Fitting a minibinder to a STAS/SEC14 domain

This site poses a problem of mixed chemistry. Its loops expose nonpolar side chains next to serines, lysines, a glutamate and open backbone, so a binder must cover greasy patches while accommodating polar groups that could otherwise stay in water. The target is a STAS/SEC14 domain-containing protein from Eubacteriales, possibly just one domain of it.

Target sequence: MELIHTINKPEGYCGIIKGRNILKSAGVGVWKPEYVEDLIKNLLELAKNFQGEDFAYIADPSNMSPILSKETSAAFTKLHSVLGKAGCKAVAFLDGNTAAMKLQSQKHQNLSEVKEMLVLHFKTEEEALNWLGEMGI

Starting binder, 68 residues: MDEKTKKKFVALHFAIEGRQSLFPEGSKQYLALEKIKEEMEPLYLDEVATMEDVEKYGELFKEFLKNN

Computed backbone of the complex, before any changes:
């Protein structure tokens, strides 16, 4: 994976999986709505590299603190909507060991404007990449 | 905000949400618990919650439970 942007507060990163139309992000700690807005901006900028082709998103929330704020939750719902409208066909969450984060991640997708975007949960990035490869991404 | 305080703060939040779900949206009870959550939220987001905050809101929740 090539790192293109580092998220400074909370700590994290986003980038493109080398050689594939796949965005990835990972976050740490407690997230404010403005941090999610910055992530959305960075992911859309990165997605320009796909030149309008379909793409996927790997989200790693395993080191994030639980989302308690309605505003932060709404911002993550917006992230799903925006990516889906931009051509994202699938989201793979690397949260297979954390039931609470699974519920929150699925809730954000269920509330989004793009309900046909596929969402699955995995323990490892390798498993997620294999699934996305089966989809032709 | 240290890890012990964060864990207790989060646990209290989910306990309040769990109780809140037993009441209709817009009910007096629902709104009372919503106000507690709204007061707690900035302390969590700014990572400034203390164990004193956990105790304060824990007592407010206990008082709610006595009457509801």
């Amino acid at each position: 994976m090539e790192l293109i942007h580092t998220i400074n507060k909370p700590e994290g990163y986003c980038g493109i999986i080398k050689g594939r139309n796949i965005l990835k992000s990972a976050g740490v700690g407690v997230w404010k709505p403005e941090y999610v807005e910055d992530l959305i901006k960075n992911l859309l900028e990165l997605a320009k590299n796909f030149q309008g082709e379909d793409f996927a998103y790997i989200a790693d929330p395993s080191n994030m603190s639980p989302i308690l704020s309605k505003e932060t939750s709404a911002a993550f719902t917006k992230l799903h909507s925006v990516l889906g409208k931009a051509g994202c066909k699938a989201v793979a969450f690397l949260d297979g060991n954390t039931a609470a984060m699974k519920l929150q991640s699925q809730k954000h997708q269920n509330l989004s404007e793009v309900k046909e975007m596929l969402v699955l949960h995995f323990k490892t990035e390798e498993e997620a990449l294999n699934w996305l490869g089966e989809m032709g991404i | 905000m240290d890890e012990k305080t964060k864990k207790k703060f989060v646990a209290l939040h989910f306990a309040i949400e769990g109780r809140q779900s037993l009441f209709p949206e817009g009910s007096k009870q629902y709104l009372a618990l919503e106000k507690i959550k709204e007061e707690m939220e900035p302390l969590y987001l700014d990572e400034v919650a203390t164990m004193e905050d956990v105790e304060k809101y824990g007592e407010l929740f206990k008082e709610f439970l006595k009457n509801n």

All structures and binding outcomes here are computed, and none has experimental support. The binder's first helix presents positions 6, 10, 13 and 14, its second presents 34, 41 and 44 to 46, and position 47 lies in the following loop. Swaps are always in the binder, and the residues they touch are the target's. Each design is made from the current lead, initially the starting binder, and is set aside unless it takes over that role.

1. His13 packs on the target's Leu68, and Leu45 on its Lys32 and Ser69. With His13→Tyr/Leu45→Glu, should we expect improvement? No, expect a decline. Tyr13 keeps the packing and hydrogen-bonds to Leu68's backbone, while Glu45 bonds to Ser69 and Thr72. However, Glu45 sits near the target's like-charged Glu71, and the binder loses Val10's packing and Glu41's hydrogen bond. These costs probably outweigh the new bonds.

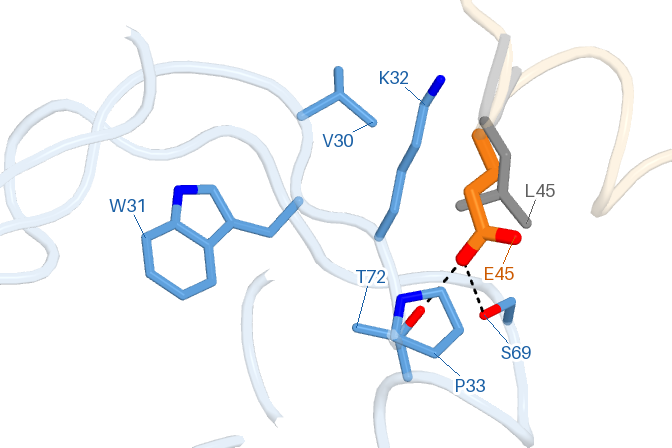
Leu45→Glu near Lys32, Ser69 and Thr72, with the old side chain gray, the new one orange and target residues blue. Here and below, any dashes link polar atoms that lie close in one sampled model; the text goes by what most predictions agree on, which may be fewer bonds.

2. Assess whether His13→Leu/Glu34→Ser/Asp46→Ser damages binding, given that His13 touches the target's Leu68 and the two acids pair with its Lys70 and Lys32. It does; predicted binding suffers greatly. No reliable placement emerges. Serine cannot form either salt bridge, a plausible cause, though the histidine ring goes too.

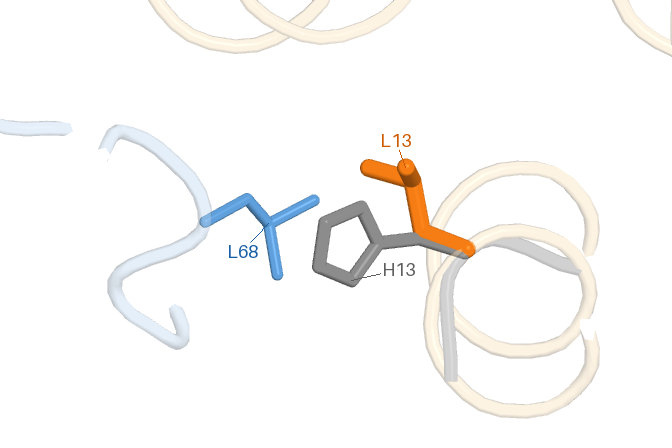
His13→Leu beside the target's Leu68, overlaid on the earlier pose.

3. Phe9 grazes the target's Leu68, while Val10 rests on Pro66 and Leu68. Would Phe9→Leu/Val10→Leu bind more tightly or more loosely? Far more loosely, by prediction. The binder's position becomes uncertain. Leucine preserves the nonpolar character, so shape may be the problem, perhaps too long a side chain at 10.

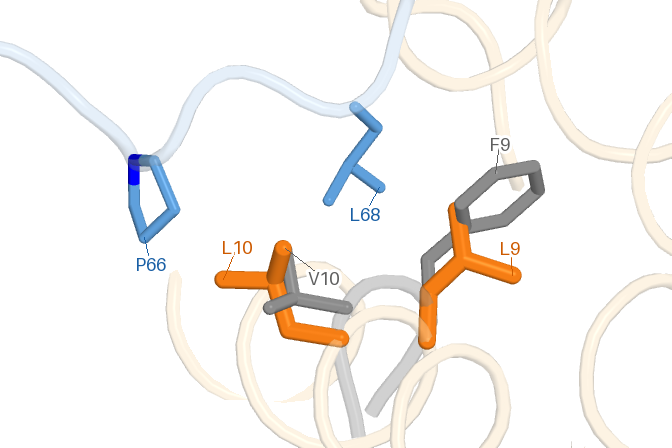
Val10→Leu and Phe9→Leu near the target's Pro66 and Leu68.

4. Phe14 touches the target's Leu68, and Leu45 its Lys32 and Ser69. Tyr44 covers Val30 and Leu68 and hydrogen-bonds to Pro66's backbone. Should Phe14→Trp/Tyr44→Ile/Leu45→Ser improve binding? No, expect a steep decline. The model cannot dock it convincingly. Isoleucine lacks tyrosine's reach and hydroxyl, serine offers little packing, and tryptophan adds bulk; any could contribute.

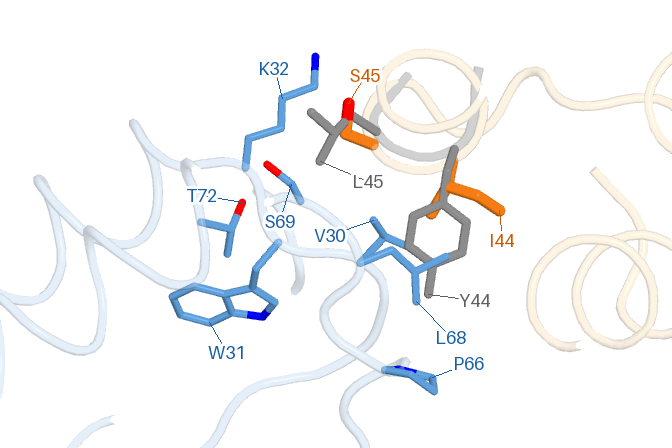
Tyr44→Ile and Leu45→Ser, overlaid on the earlier pose, near the target's Val30, Lys32, Pro66 and Leu68.

5. Met1, at the binder's tip, only brushes the target's Val30, while Leu45 lies against Lys32 and Ser69. Does Met1→Ala/Leu45→Glu damage binding? It does; predicted binding suffers. There is no dependable pose to inspect. Because Met1 contributes so little contact, suspicion falls on the glutamate, which design 1 shares.

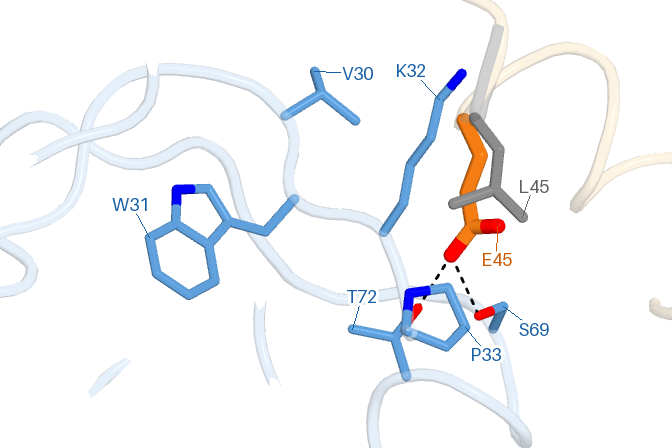
Leu45→Glu among the target's Val30, Trp31, Lys32, Ser69 and Thr72.

6. Phe14 packs on the target's Leu68. Glu41 packs on and hydrogen-bonds to Ser69, close to the target's Glu71. Is Phe14→Ser/Glu41→Phe tighter or looser than the current lead? Looser, the model predicts. Its placement is unresolved. Removing the ring at 14 or adding one at 41 could outweigh any relief of charge repulsion.

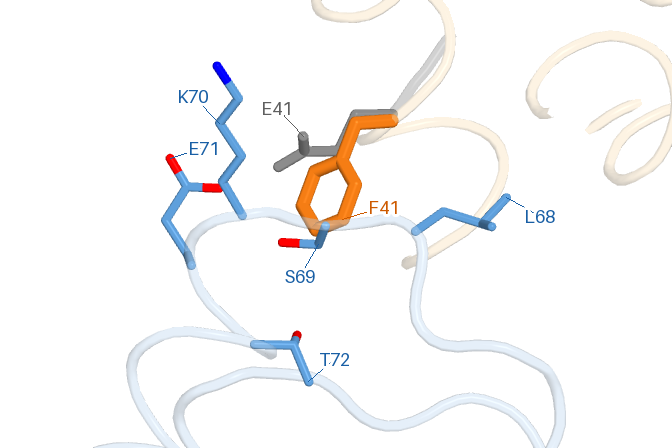
Glu41→Phe, overlaid on the earlier pose, beside the target's Leu68, Ser69 and Glu71.

7. Pro24, in a binder loop, makes no lasting contact, and Glu41 bonds to the target's Ser69 near Glu71. With Pro24→Leu/Glu41→Ile, should we expect improvement? Yes, a large improvement is expected, and this becomes the current lead. Ile41 packs on Leu68 and Ser69, while Leu24 makes no steady contact. Trading a repelled acid for a compact nonpolar group probably repays the lost hydrogen bond, although an indirect effect of Leu24 cannot be excluded.

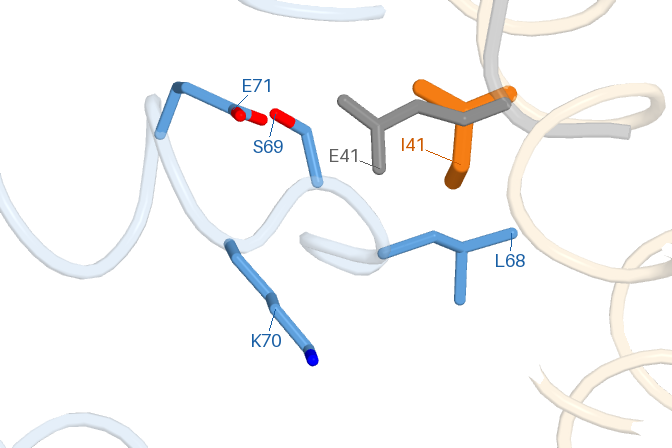
Glu41→Ile beside the target's Leu68, Ser69, Lys70 and Glu71.

8. Assess whether Val10→Gln/Tyr44→His/Leu45→Met damages binding. Val10 and Tyr44 both meet the target's Pro66 and Leu68, Tyr44 also covers Val30, and Leu45 meets Lys32 and Ser69. It does; predicted binding suffers severely. No trustworthy complex results. Glutamine brings polarity to a nonpolar patch, and histidine may be too short to reproduce tyrosine's backbone bond.

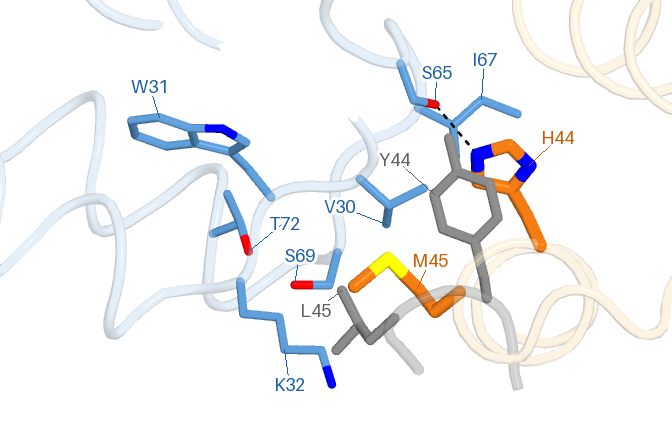
Leu45→Met and Tyr44→His near the target's Val30, Lys32, Ser65 and Ser69.

9. Tyr44 spans the target's Val30, Pro66 and Leu68, Asp46 pairs with Lys32, and Glu47 rests on Val30. Would Tyr44→Leu/Asp46→Glu/Glu47→Met bind more tightly or more loosely? Much more loosely, in the prediction. Its docking is uncertain. Position 46 keeps its charge, so losing tyrosine's ring and hydroxyl seems a likelier cause, with Met47 also possible.

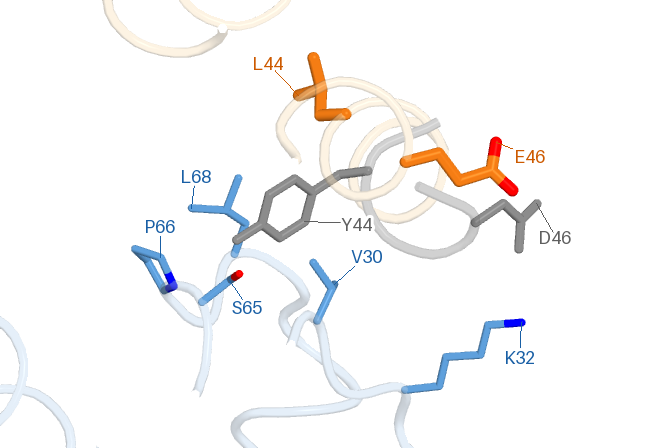
Tyr44→Leu and Asp46→Glu, overlaid on the earlier pose, near the target's Val30, Lys32, Pro66 and Leu68.

10. In the current lead, His13 touches the target's Leu68, and Phe14 both Pro66 and Leu68. Should His13→Ile/Phe14→Tyr improve binding? No, expect a sharp decline. The binder shifts: both new residues pack on the target's Ile67, and Tyr14 reaches Ala100 and bonds to Pro66's backbone. The binder's Glu38 replaces Glu34 as partner to Lys70, its Lys37 nears the target's like-charged Lys107, and its Lys6 loses a bond to Ser65. Positions 10, 13 and 14 all leave Leu68, which probably costs more than the new contacts return.

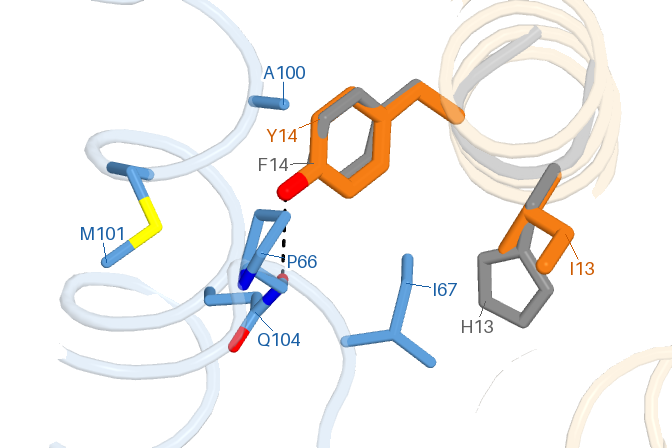
Phe14→Tyr and His13→Ile near the target's Pro66, Ile67 and Ala100, with the old binder overlaid on the new pose.

11. Val10 sits on the target's Pro66 and Leu68, and Leu45 on Lys32 and Ser69. Does Val10→Phe/Leu45→Ile damage binding? It does; predicted binding drops heavily. The model finds no convincing fit. Both positions remain nonpolar, suggesting that phenylalanine's bulk or isoleucine's branching near the backbone fits poorly.

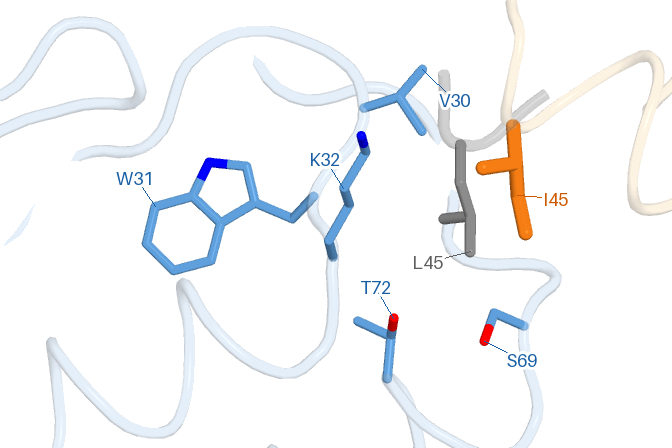
Leu45→Ile near the target's Val30, Lys32, Ser69 and Thr72.

12. Met1 skims the target's Val30, Phe14 covers Pro66 and Leu68, and Leu45 meets Lys32 and Ser69. Is Met1→Leu/Phe14→Leu/Leu45→Ala tighter or looser? Far looser, as modelled. No orientation is well supported. Two packing side chains shrink together, which probably leaves too little surface in contact.

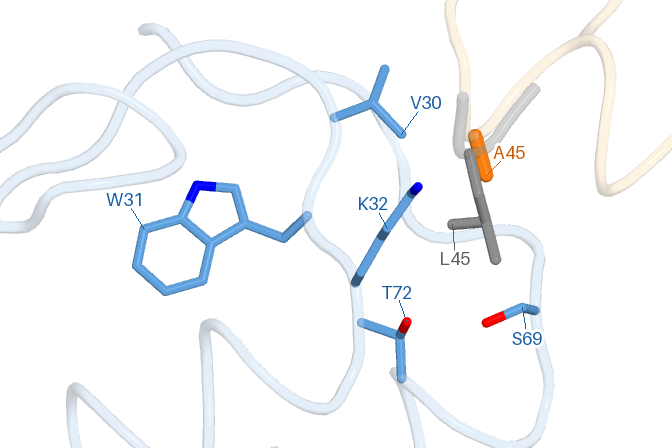
Leu45→Ala near the target's Trp31, Lys32 and Ser69.

13. Glu34 pairs with the target's Lys70, Tyr44 bonds to Pro66's backbone while covering Val30 and Leu68, and Leu45 touches Lys32 and Ser69. With Glu34→Tyr/Tyr44→Phe/Leu45→Gln, should we expect improvement? No, expect a large decline. Tyr34 hardly reaches Lys70. Phe44 packs on Val30, Ser65 and Leu68 but cannot make the hydrogen bond. Gln45 bonds to Trp31's backbone and keeps Ser69, and the binder's Phe9 gains packing on Leu68, yet Asp46 loses its pairing with Lys32. Losing both salt bridges and tyrosine's bond likely dominates.

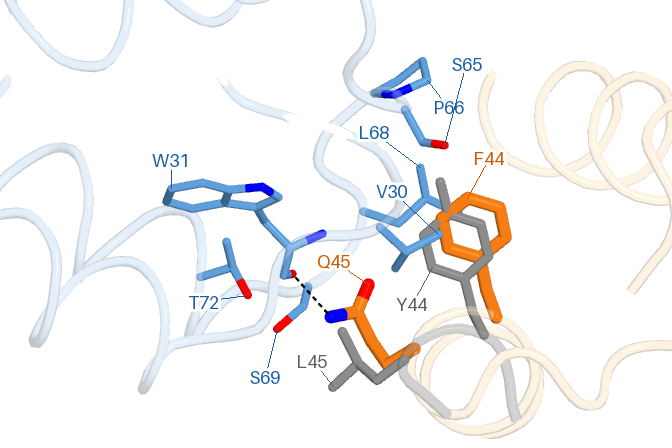
Leu45→Gln and Tyr44→Phe near the target's Val30, Trp31, Pro66, Leu68 and Ser69.

14. His13 touches the target's Leu68, Ile41 its Leu68 and Ser69, and Glu47 its Val30. Does His13→Phe/Ile41→Val/Glu47→Gln damage binding? It doesn't; predicted binding improves, and this becomes the current lead. Phe13 packs on Leu68, Val41 on Ser69 alone, and Gln47 on Val30. With no new partners, the contacts do not explain the gain. A less polar ring may suit Leu68 better, but no swap can be credited separately.

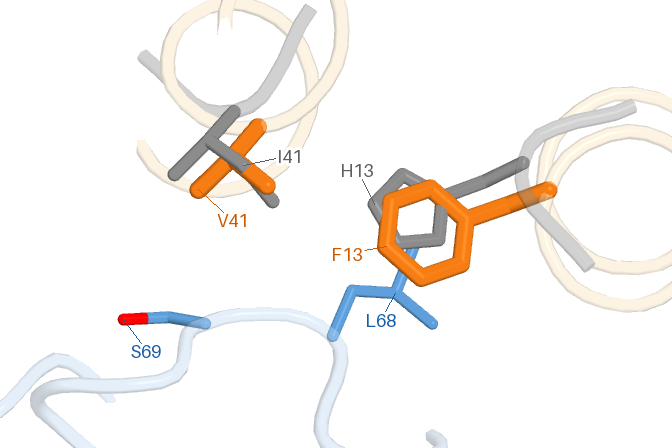
Ile41→Val and His13→Phe beside the target's Leu68 and Ser69.

15. Phe13 rests on the target's Leu68, Leu45 on Lys32 and Ser69, and Gln47 on Val30. Would Phe13→Ile/Leu45→Arg/Gln47→Met bind more tightly or more loosely? Far more loosely, by prediction. The binding geometry is left in doubt. Arginine could repel Lys32, and isoleucine lacks the flat face that covered Leu68.

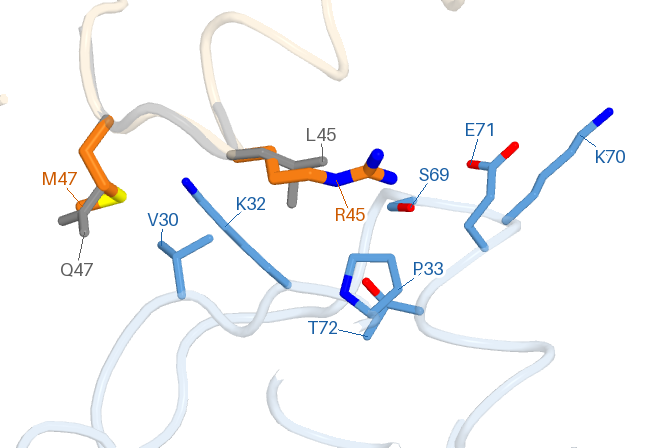
Leu45→Arg and Gln47→Met, overlaid on the earlier pose, near the target's Val30, Lys32, Ser69 and Glu71.

16. Should Phe13→Met/Gln47→Met, replacing residues that touch the target's Leu68 and Val30 respectively, improve binding? No, expect a major decline. Again no reliable pose emerges, even with Leu45 retained, so these two swaps suffice to lower the prediction. Flexible methionine may substitute poorly for a rigid ring at 13 or a polar group at 47.

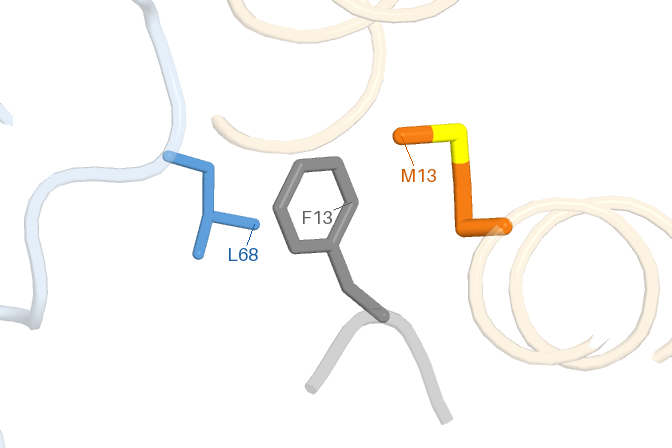
Phe13→Met beside the target's Leu68, overlaid on the earlier pose.

17. Val41 touches the target's Ser69, Tyr44 covers Val30 and Leu68 and bonds to Pro66, and Gln47 meets Val30. Assess whether Val41→Leu/Tyr44→Phe/Gln47→Val damages binding. It does; predicted binding suffers badly. The binder cannot be placed with confidence. As in design 13, tyrosine's hydroxyl is missing, which suggests its backbone bond matters, although both designs carry other swaps.

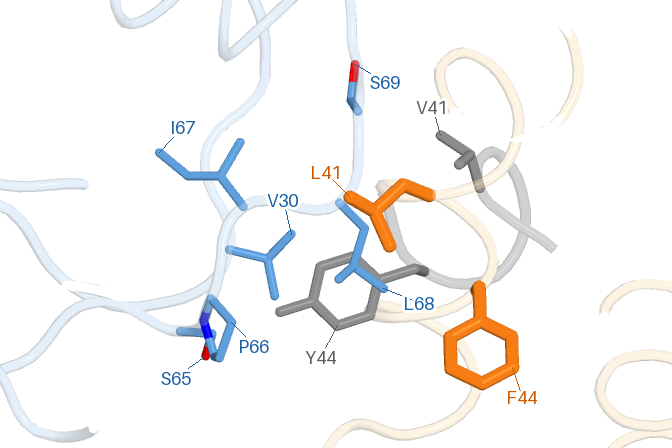
Tyr44→Phe and Val41→Leu, overlaid on the earlier pose, near the target's Val30, Pro66, Leu68 and Ser69.

18. Ala11, in the first helix, has no persistent target contact, while Leu45 packs on the target's Lys32 and Ser69. Is Ala11→Pro/Leu45→Glu tighter or looser? Much looser, the model predicts. Glu45 packs on Lys32 and bonds to Ser69 and Thr72, and Pro11 makes no steady contact, so the contacts hardly explain the drop. Proline may strain the helix, and the acid may be costly to remove from water.

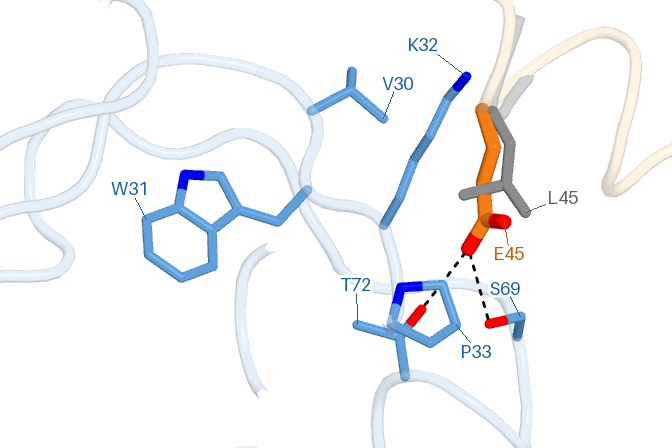
Leu45→Glu beside the target's Lys32, Ser69 and Thr72.

19. Glu34 pairs with the target's Lys70, and Leu45 packs on Lys32 and Ser69. With Glu34→Asp/Leu45→Asn, should we expect improvement? No, expect a decline. Asp34 preserves the salt bridge, but Asn45 only skims its neighbours and the binder's Val10 loses Leu68. Weakened packing is the likelier cause.

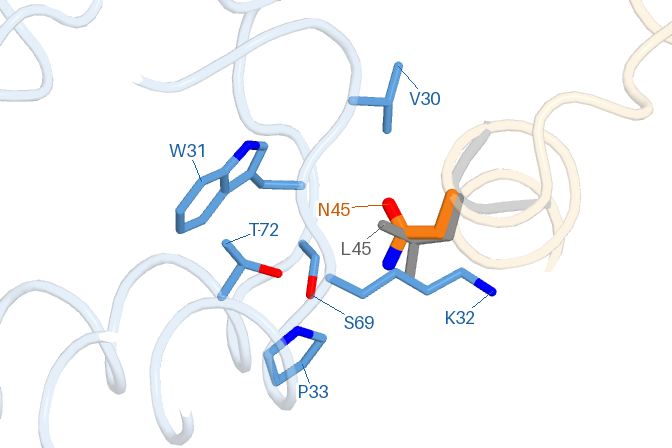
Leu45→Asn among the target's Val30, Trp31, Lys32, Pro33, Ser69 and Thr72.

The best overall is design 14, which differs from the start by His13→Phe/Pro24→Leu/Glu41→Val/Glu47→Gln. It is predicted to bind far better than the starting binder, with a confidently modelled interface.

Final binder sequence: MDEKTKKKFVALFFAIEGRQSLFLEGSKQYLALEKIKEEMVPLYLDQVATMEDVEKYGELFKEFLKNN

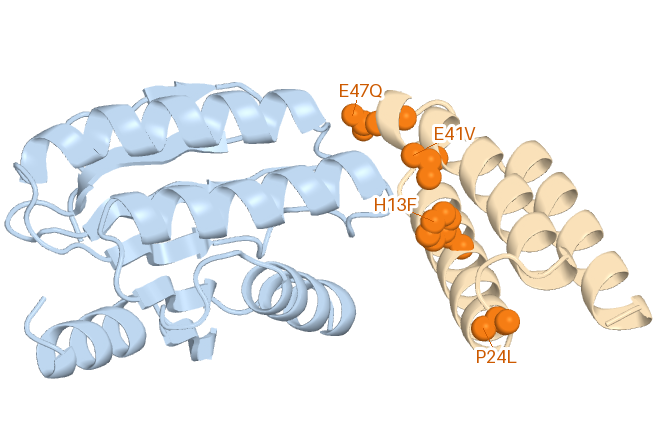
The final complex, with the target pale blue, the binder pale orange and side chains that differ from the start as orange spheres.

The predictions favor a nonpolar cluster around the target's Pro66 and Leu68: compact Val10 and aromatic rings at 13 and 14, with Phe14 also reaching Ala100. They favor tyrosine at 44, whose ring covers Val30 and Leu68 while it hydrogen-bonds to Pro66's backbone, and leucine at 45 against Lys32 and Ser69. Every design replacing Val10, Phe14, Tyr44 or Leu45 fares worse, though always with accompanying swaps.

Around this core, the predictions favor a compact, branched nonpolar residue at 41, acids at 34 and 46 for the target's Lys70 and Lys32, Lys6 bonded to Ser65, and glutamine or glutamate at 47 against Val30. They argue against acids near the target's Glu71, proline within the first helix, and giving up close packing to gain hydrogen bonds.